A phenylalanine on a surface helix, with a proline and a second phenylalanine one turn away on either side, marks this binding site. The target is an Actinomycetes protein of the polyketide cyclase / dehydrase and lipid transport family, and the binder is a helical miniprotein of 88 residues.

Target sequence: MRLRDTPTVEVTARLACDPERAWALVTDIELPTRADGELQRVEWLDGATGVAMGARFRGYNASPQMGDWHTESEVVEVEDGRRWVWRVGPADAPFALWGFEVDAEGDGTVVRQWAKACPGPSPLTDFISRFPDREAAILEHRTSVWRDGMAANLAVLEQLAD

Starting binder: SESEDESLRFEIEFLFEEIHEIVSRLYKKGDEEKIKLVDFLMSFYEYRAGEASDPKSKFSIYQGLLRRLKKVDEGDEDEAEEAVMDII

Predicted structure:
Amino acid sequence: MRLRDTPTVEVTARLACDPERAWALVTDIELPTRADGELQRVEWLDGATGVAMGARFRGYNASPQMGDWHTESEVVEVEDGRRWVWRVGPADAPFALWGFEVDAEGDGTVVRQWAKACPGPSPLTDFISRFPDREAAILEHRTSVWRDGMAANLAVLEQLAD
Amino acid sequence: SESEDESLRFEIEFLFEEIHEIVSRLYKKGDEEKIKLVDFLMSFYEYRAGEASDPKSKFSIYQGLLRRLKKVDEGDEDEAEEAVMDII
Repeated sequence: MRLRDTPTVEVTARLACDPERAWALVTDIELPTRADGELQRVEWLDGATGVAMGARFRGYNASPQMGDWHTESEVVEVEDGRRWVWRVGPADAPFALWGFEVDAEGDGTVVRQWAKACPGPSPLTDFISRFPDREAAILEHRTSVWRDGMAANLAVLEQLAD
Repeated sequence: SESEDESLRFEIEFLFEEIHEIVSRLYKKGDEEKIKLVDFLMSFYEYRAGEASDPKSKFSIYQGLLRRLKKVDEGDEDEAEEAVMDII
């Protein structure tokens, strides 16, 4: 596993609700604050009020290990009712892309969340640069943490849809 | 408050003294792998502290740094690496 190959992790869940309800849930950026994770608070920036092309939002994170920090994201893809993608990091050097996808299935809905690790400068690239022989192990750890966080988010969605 | 902020500045200064002692000890021991971990931790937490807007957040960040430095100092190389991997 190499960061230059932009490794992607994904999780899926089936929700017992129609696609319009599922879309409303996955476009609520406060969703991860309901899971036991680092994100504590989130806000739309610059007058944005929801998922739309170019809308920006800020996440306020906390953990006992790292204290408080924030991240900023920008919406870079929207297919209304179906998928949206946001970028973390600068447009010319992103360090992550995240997405939600919603598909009707029978009388319910399948939701997919995914995350792509990108090679833009970040604490991850700094750590890899100091330990290049450990790149694969570092990425396995990062993607495992991401997968667990996404699984927790989808568990919250299942509860809210039920 | 301004009074609470001033108190935290003194506590941060004391915390820096503890950090300095551990970092100096780690460098003196000359363990190359642990020194690389220390260099990363210092860089990472300085970045985090630079983003913080208030003394309470900075204090919490430097407490986190101290806890990780203690684990690097006290652990073998595998334990030291694990202590750093938890934050990335």

All structures and outcomes here are computed predictions about the interface, not measurements.

That central residue is the target's Phe127, and at the start the binder surrounds it with Leu37 and Phe40 from helix 2, Val84 and Met85 from helix 4, and the terminal Ile88. Nearby, binder Phe44, Tyr45 and Ile87 rest on target Met66, which lies in a strand. Each candidate is made from the best design so far, and its mutations are carried forward only if it improves on that design.

There is reason to expect that R48L with V84W makes binding much weaker. Beforehand, binder Arg48 lies against target Trp69, and binder Val84 against target Phe127. The candidate has no reliable bound arrangement, so there are no new contacts to read. Tryptophan may be too bulky for a valine's place, though losing the long arginine could matter as much.

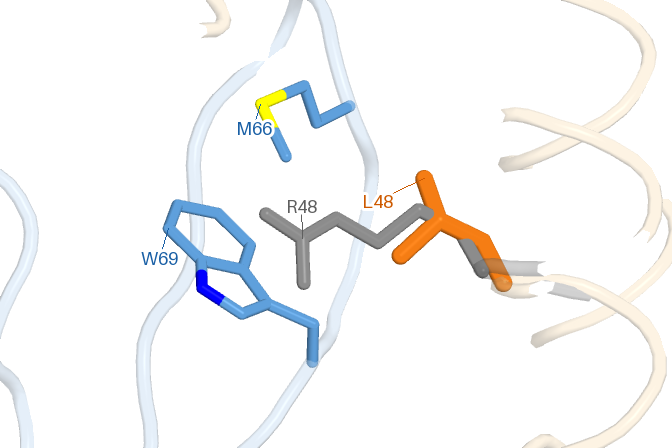
R48L near target Met66 and Trp69, with the old side chain gray, the new one orange and target residues blue. Only one of the repeated predictions is pictured each time, with dashes for its possible hydrogen bonds; the description keeps to bonds found in a majority of the models.

The pair Y45R and I87F is predicted to underperform the starting design. Binder Tyr45 and Ile87 both touch target Met66, and the tyrosine also hydrogen-bonds to the backbone of target Gln65. With both replaced, the binder cannot be placed with confidence. Adding a charge and a rigid ring around one methionine may disturb its packing.

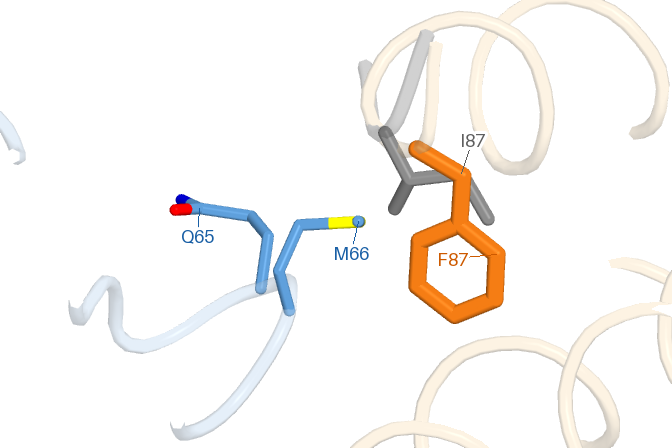
I87F beside target Gln65 and Met66.

If you make L37G and I88S in this binder, predicted binding goes down. Both original side chains cover target Phe127, and the leucine also reaches target Phe131. Where the candidate sits is uncertain, but glycine and serine offer little nonpolar surface to aromatic rings, and glycine may also loosen helix 2.

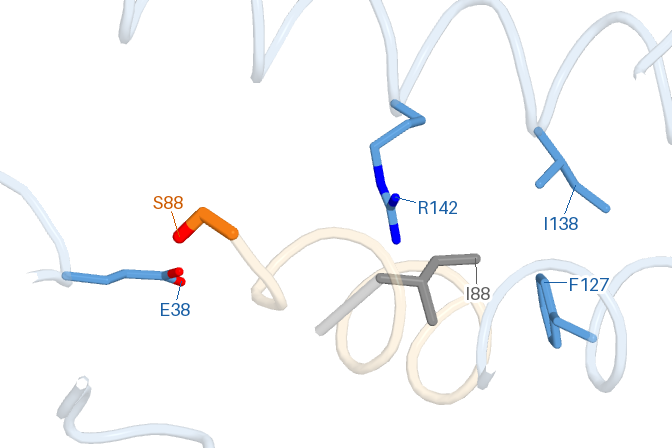
I88S, overlaid on the earlier pose, with target Glu38, Phe127, Ile138 and Arg142.

In silico, the affinity of the F40Q and S57T candidate declines sharply. Binder Phe40 spans target Asp126, Phe127 and Arg130, while binder Ser57, in helix 3, hydrogen-bonds to target Asp68. No dependable complex emerges after the change. Trading a broad ring for a polar amide looks more costly than adding a methyl group to serine, although the two effects are not separated.

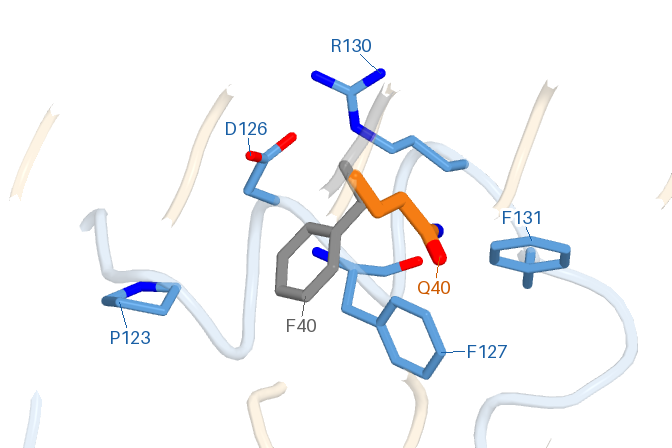
F40Q, overlaid on the earlier pose, with target Asp126, Phe127 and Arg130.

For K36W with R68Y, the computed call is far worse. Binder Lys36 leans on target Phe131 and hydrogen-bonds to the backbone of target Arg130, and binder Arg68 lies against target Gln65. The candidate's placement is unresolved. Large, stiff rings may be unable to follow the paths that these flexible, charged side chains take.

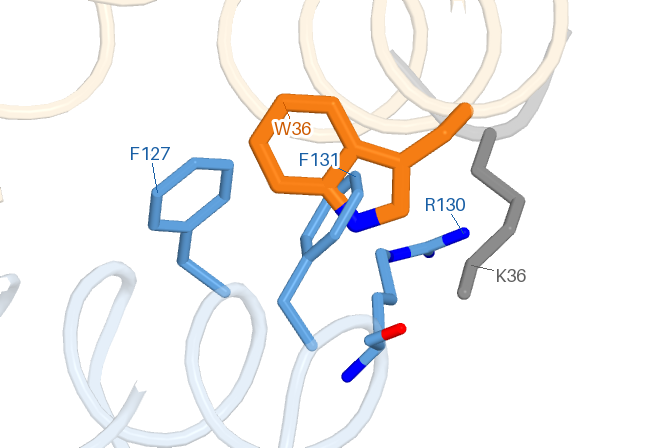
K36W, overlaid on the earlier pose, with target Phe127, Arg130 and Phe131.

Should F44L and Y45R be made, recognition of the target is expected to continue about unaltered. Binder Leu44 keeps the phenylalanine's contacts with target Met66 and Pro123, whereas Arg45 finds no lasting partner. Elsewhere, binder Tyr47 and Ile88 gain contacts with target Pro123 and Leu124 respectively, and binder Lys36 loses its hydrogen bond. The pair is not kept. Still, Y45R is tolerated here, which casts some suspicion on its earlier companion, I87F.

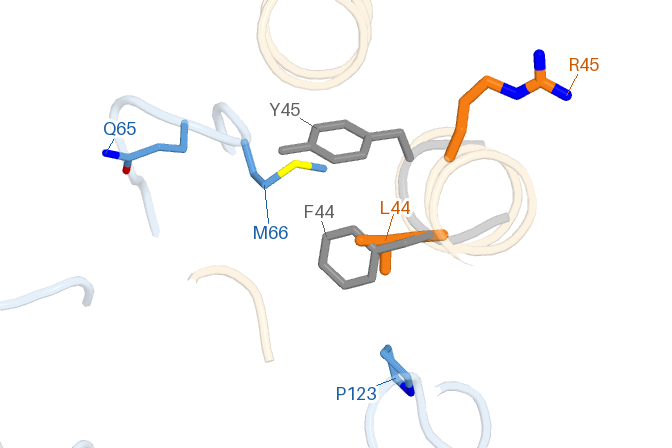
F44L and Y45R with target Gln65, Met66 and Pro123.

We can expect E32P with S60K to make binding neither stronger nor weaker. Binder position 32 has no stable target contact in either form, and Lys60 only grazes target Gly67 and Asp68, much as the serine grazed Gly67. The salt bridge from binder Glu33 to target Arg134 disappears at no evident cost, suggesting that it contributes little. The starting design stays.

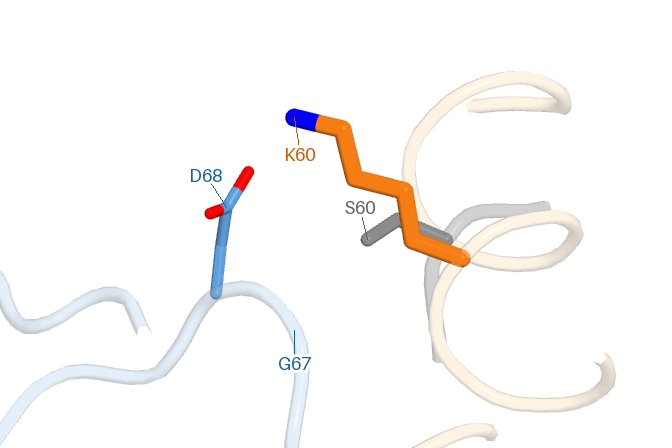
S60K next to target Gly67 and Asp68.

Together, L37F and R67V are predicted to outperform the starting design by a wide margin. Binder Phe37 rests on target Phe127 alone, where leucine also touched Phe131, and Val67 in helix 3 gives up the arginine's hydrogen bond to the backbone of target Pro64. Binder Tyr47, Glu51 and Ile61 pick up contacts with target Pro123, His70 and Met66 respectively, while binder Glu33, Arg68 and Val84 lose contacts. Ring-against-ring packing is a plausible source of the gain, but so is this wider resettling. Both mutations are carried forward.

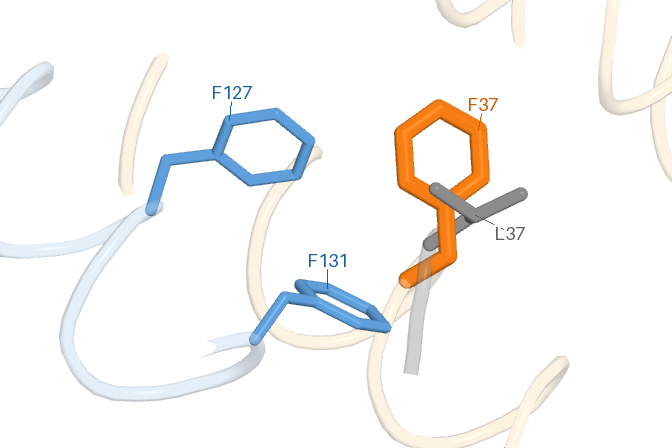
L37F with target Phe127 and Phe131.

If you add E33D and M85L, modelled binding goes up. Binder Asp33 settles against target Phe131, which the glutamate only brushed. Binder Leu85 keeps the methionine's packing on target Phe127 and His141 and its backbone hydrogen bond to Arg142, but no longer packs against Ile138 or Arg142. Among other shifts, binder Ile87 takes over from Arg48 on target Trp69, and that arginine hydrogen-bonds to the backbone of target Met66. Leucine, being less flexible, may cost less to hold in place, though neither mutation is tested alone. This becomes the best design so far.

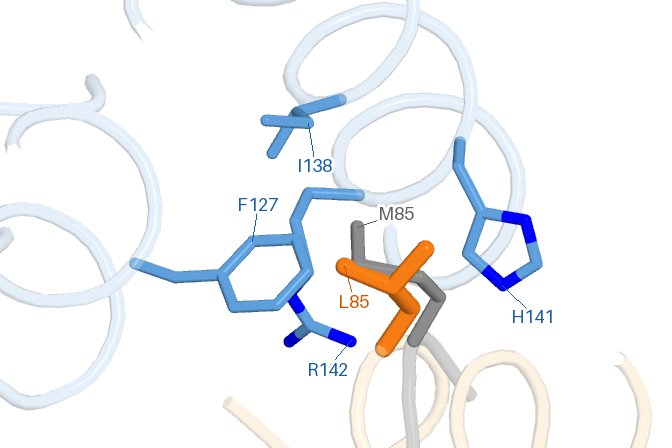
M85L among target Phe127, Ile138, His141 and Arg142.

With K36T and D86N, computed affinity falls below that of the best design so far. Binder Lys36 had rested on target Phe131, and Asp86, in helix 4, had hydrogen-bonded to target His141 and, through backbone, Arg142. The binder now docks differently, its Thr36 skimming target His141 and its Asn86 skimming target Pro32 and Leu39. The lysine's reach, the aspartate's charge or both may help hold the earlier arrangement.

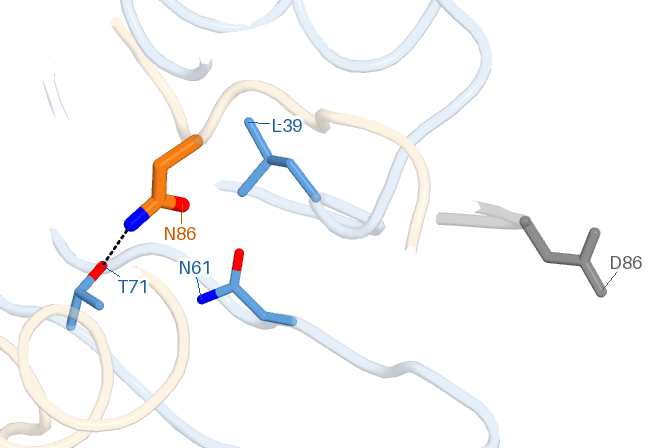
D86N, with the binders superimposed, near target Leu39, Asn61 and Thr71.

On R48Q with I88F, the predicted verdict is much worse. Binder Arg48 hydrogen-bonds to the target backbone at Met66 and Asp68, and binder Ile88 nestles among target Pro123, Leu124 and Phe127. The candidate yields no trustworthy complex. Glutamine may fall short of the strand, and phenylalanine may fit the isoleucine's niche poorly.

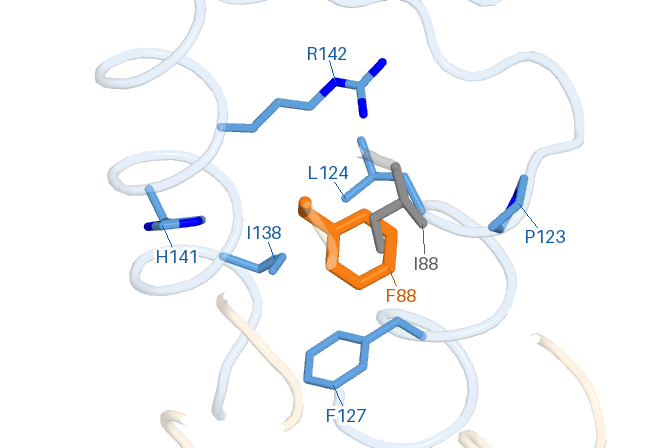
I88F with target Pro123, Leu124, Phe127 and Ile138.

Should K36E and F44W be made, recognition is predicted to deteriorate badly. Binder Glu36 stays on target Phe131 and forms a salt bridge with Arg130. Binder Trp44 keeps the contact with target Pro123, adds Ser122 and hydrogen-bonds to Asp126. However, the binder shifts, gaining salt bridges to target Arg134 while its Ser43, Tyr47 and Glu81 lose their hold on target Asp126, Pro123 and Phe127. Attractive new contacts apparently need not repay a disturbed fit.

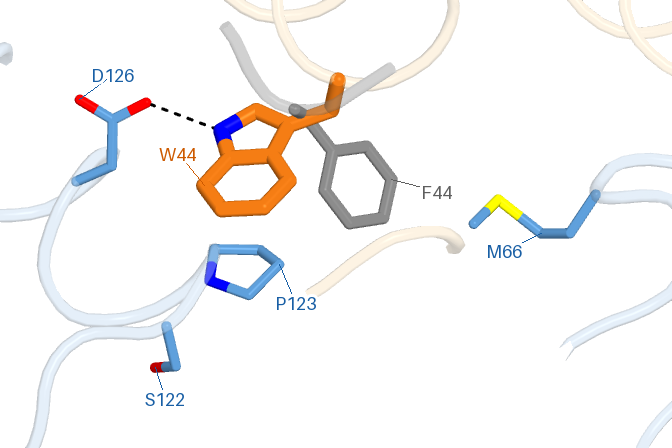
F44W near target Met66, Ser122, Pro123 and Asp126.

There are grounds to expect much weaker binding from F37Q with I88F. Binder Phe37 and Ile88 both touch target Phe127, so this candidate alters two of that ring's neighbours at once, and its position on the target becomes uncertain. A polar glutamine is probably a poor substitute for an aromatic partner, and I88F may add its own penalty.

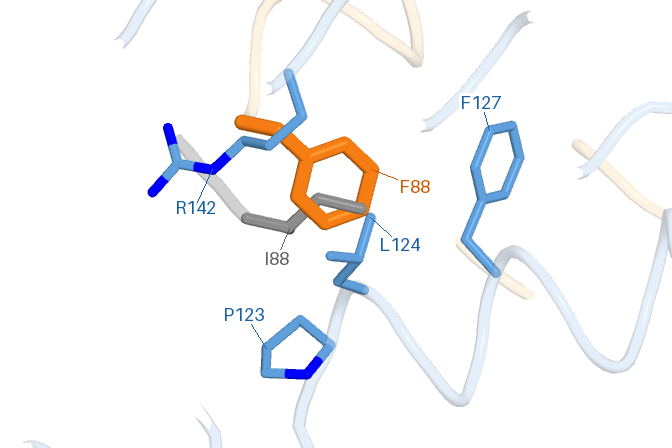
I88F beside target Pro123, Leu124, Phe127 and Arg142.

The combination of D39E and F40Y is modelled to fall far short of the best design so far. Binder Asp39 hardly reaches target Arg130, whereas binder Phe40 lies across target Asp126, Phe127 and Arg130. No convincing docking remains. Suspicion falls more on the tyrosine, since a hydroxyl needs both room and a polar partner, but that is only an inference.

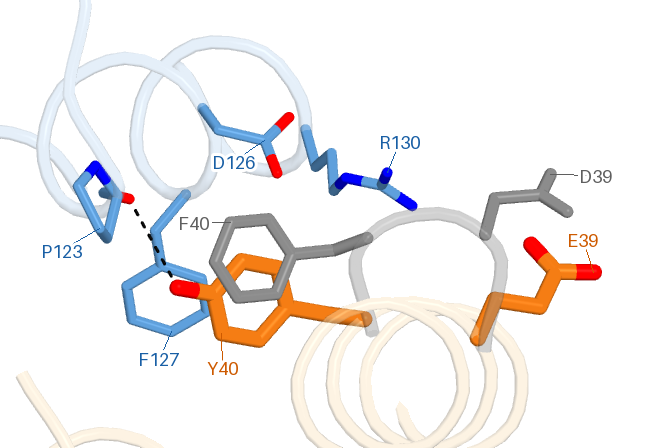
F40Y and D39E with target Pro123, Asp126, Phe127 and Arg130.

If you make V84I and I88F, predicted binding drops steeply. Binder Ile84 reaches target Phe127, where valine only grazed Met66, and binder Phe88 adds target Ile138 to the isoleucine's contacts. Other contacts come and go, with the hydrogen bond from binder Ser43 to target Asp126 among the losses. The contacts do not explain so large a drop, a reminder that touching more residues is no guarantee of a better fit.

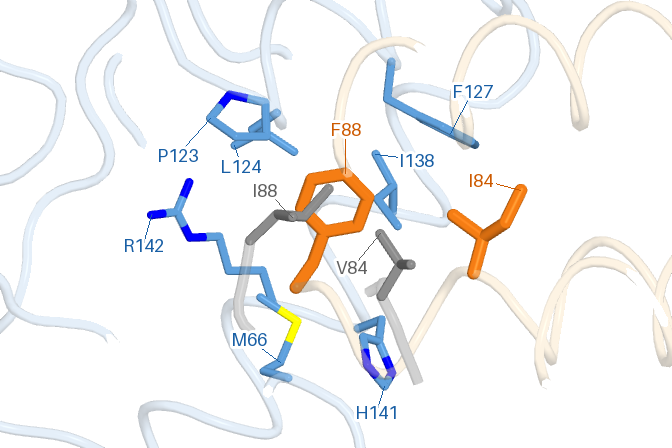
I88F and V84I among target Met66, Pro123, Leu124, Phe127 and Ile138.

In silico, A83L with D86N lowers affinity greatly. Binder Ala83, in helix 4, lightly touches target Gln65 and Met66, and leucine there makes no persistent contact. Binder Asn86 keeps the aspartate's hydrogen bonds to target His141 and Arg142. Along the target strand, binder Arg48 loses its bond to Met66 and displaces binder Ile87 as the partner of Trp69, while binder Ser57 bonds to Asp68. That rearrangement may be costly, and a role for the lost negative charge would fit both D86N candidates.

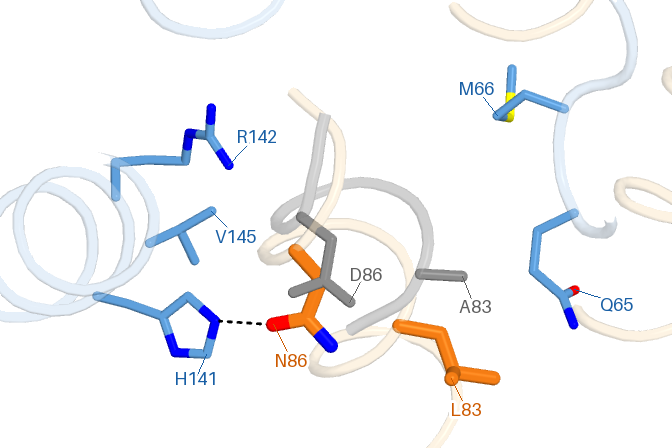
D86N and A83L with target Gln65, Met66, His141 and Arg142.

For E51L with I88F, the prediction is far worse. Binder position 51, in helix 2, goes from a faint touch to a backbone hydrogen bond with target His70, and binder Phe88 again reaches target Ile138. Meanwhile, binder Leu85 and Asp86 lose their backbone hydrogen bonds to target Arg142, perhaps because the larger ring nudges the chain's end aside. Every candidate carrying I88F has fared much worse, which implicates it without isolating it.

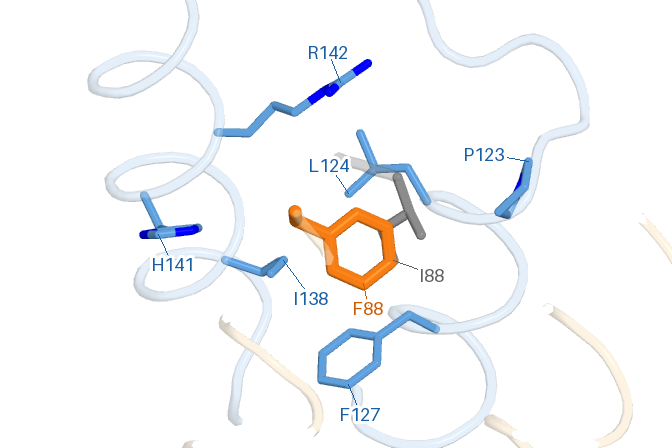
I88F, with the binders superimposed, near target Phe127, Ile138, His141 and Arg142.

Should E51D and I88P be made, recognition is expected to worsen severely. Binder Pro88 keeps none of the isoleucine's packing on target Pro123, Leu124 and Phe127. The binder adopts another orientation, in which its Asp51 only brushes target His70, Thr71 and Val88. Since Glu51 scarcely touched the target, losing the terminal isoleucine seems the likelier cause.

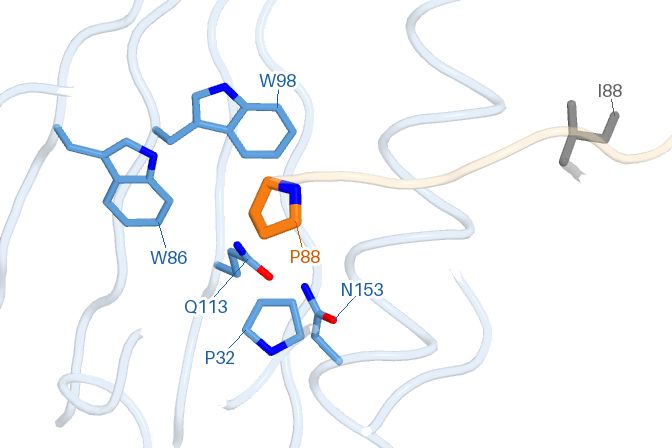
I88P, with the binders superimposed, near target Pro32, Trp86 and Trp98.

The best design overall carries L37F and R67V together with E33D and M85L. Its interface is confidently modelled, and it is predicted to bind far better than the starting design.

Final binder: SESEDESLRFEIEFLFEEIHEIVSRLYKKGDEDKIKFVDFLMSFYEYRAGEASDPKSKFSIYQGLLVRLKKVDEGDEDEAEEAVLDII

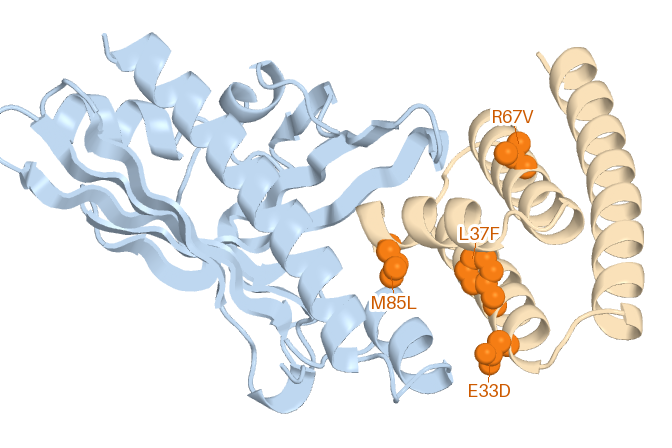
The whole final complex, with the target pale blue, the binder pale orange and the side chains that differ from the start as orange spheres.

Above all, the predictions favor a close-fitting nonpolar collar around target Phe127, made of phenylalanines at binder positions 37 and 40, leucine at 85, and isoleucine at 88, which also covers target Pro123 and Leu124. Binder Phe44 and Tyr47 extend this surface over Pro123, while binder Tyr45 and Ile87 cover target Met66. There is some latitude at 44 and 45, where leucine and arginine together are tolerated in the starting design.

Around that core, the predictions favor keeping binder Lys36 and Asp33 against target Phe131, and a long hydrogen-bond donor, arginine, at binder position 48 for the target strand's backbone. Binder Ser43, Glu81 and Asp86 supply polar partners for target Asp126, Arg134 and His141 respectively.

They disfavor glycine or glutamine at binder position 37, added polarity at 40, asparagine at 86, and serine, proline or phenylalanine at 88. Extra bulk at 44, 84 or 87 also accompanies weaker predicted binding. Because mutations always come in pairs here, each preference is an inference, but together they suggest that this target rewards nonpolar side chains sized to the space around Phe127 more than it rewards additional contacts.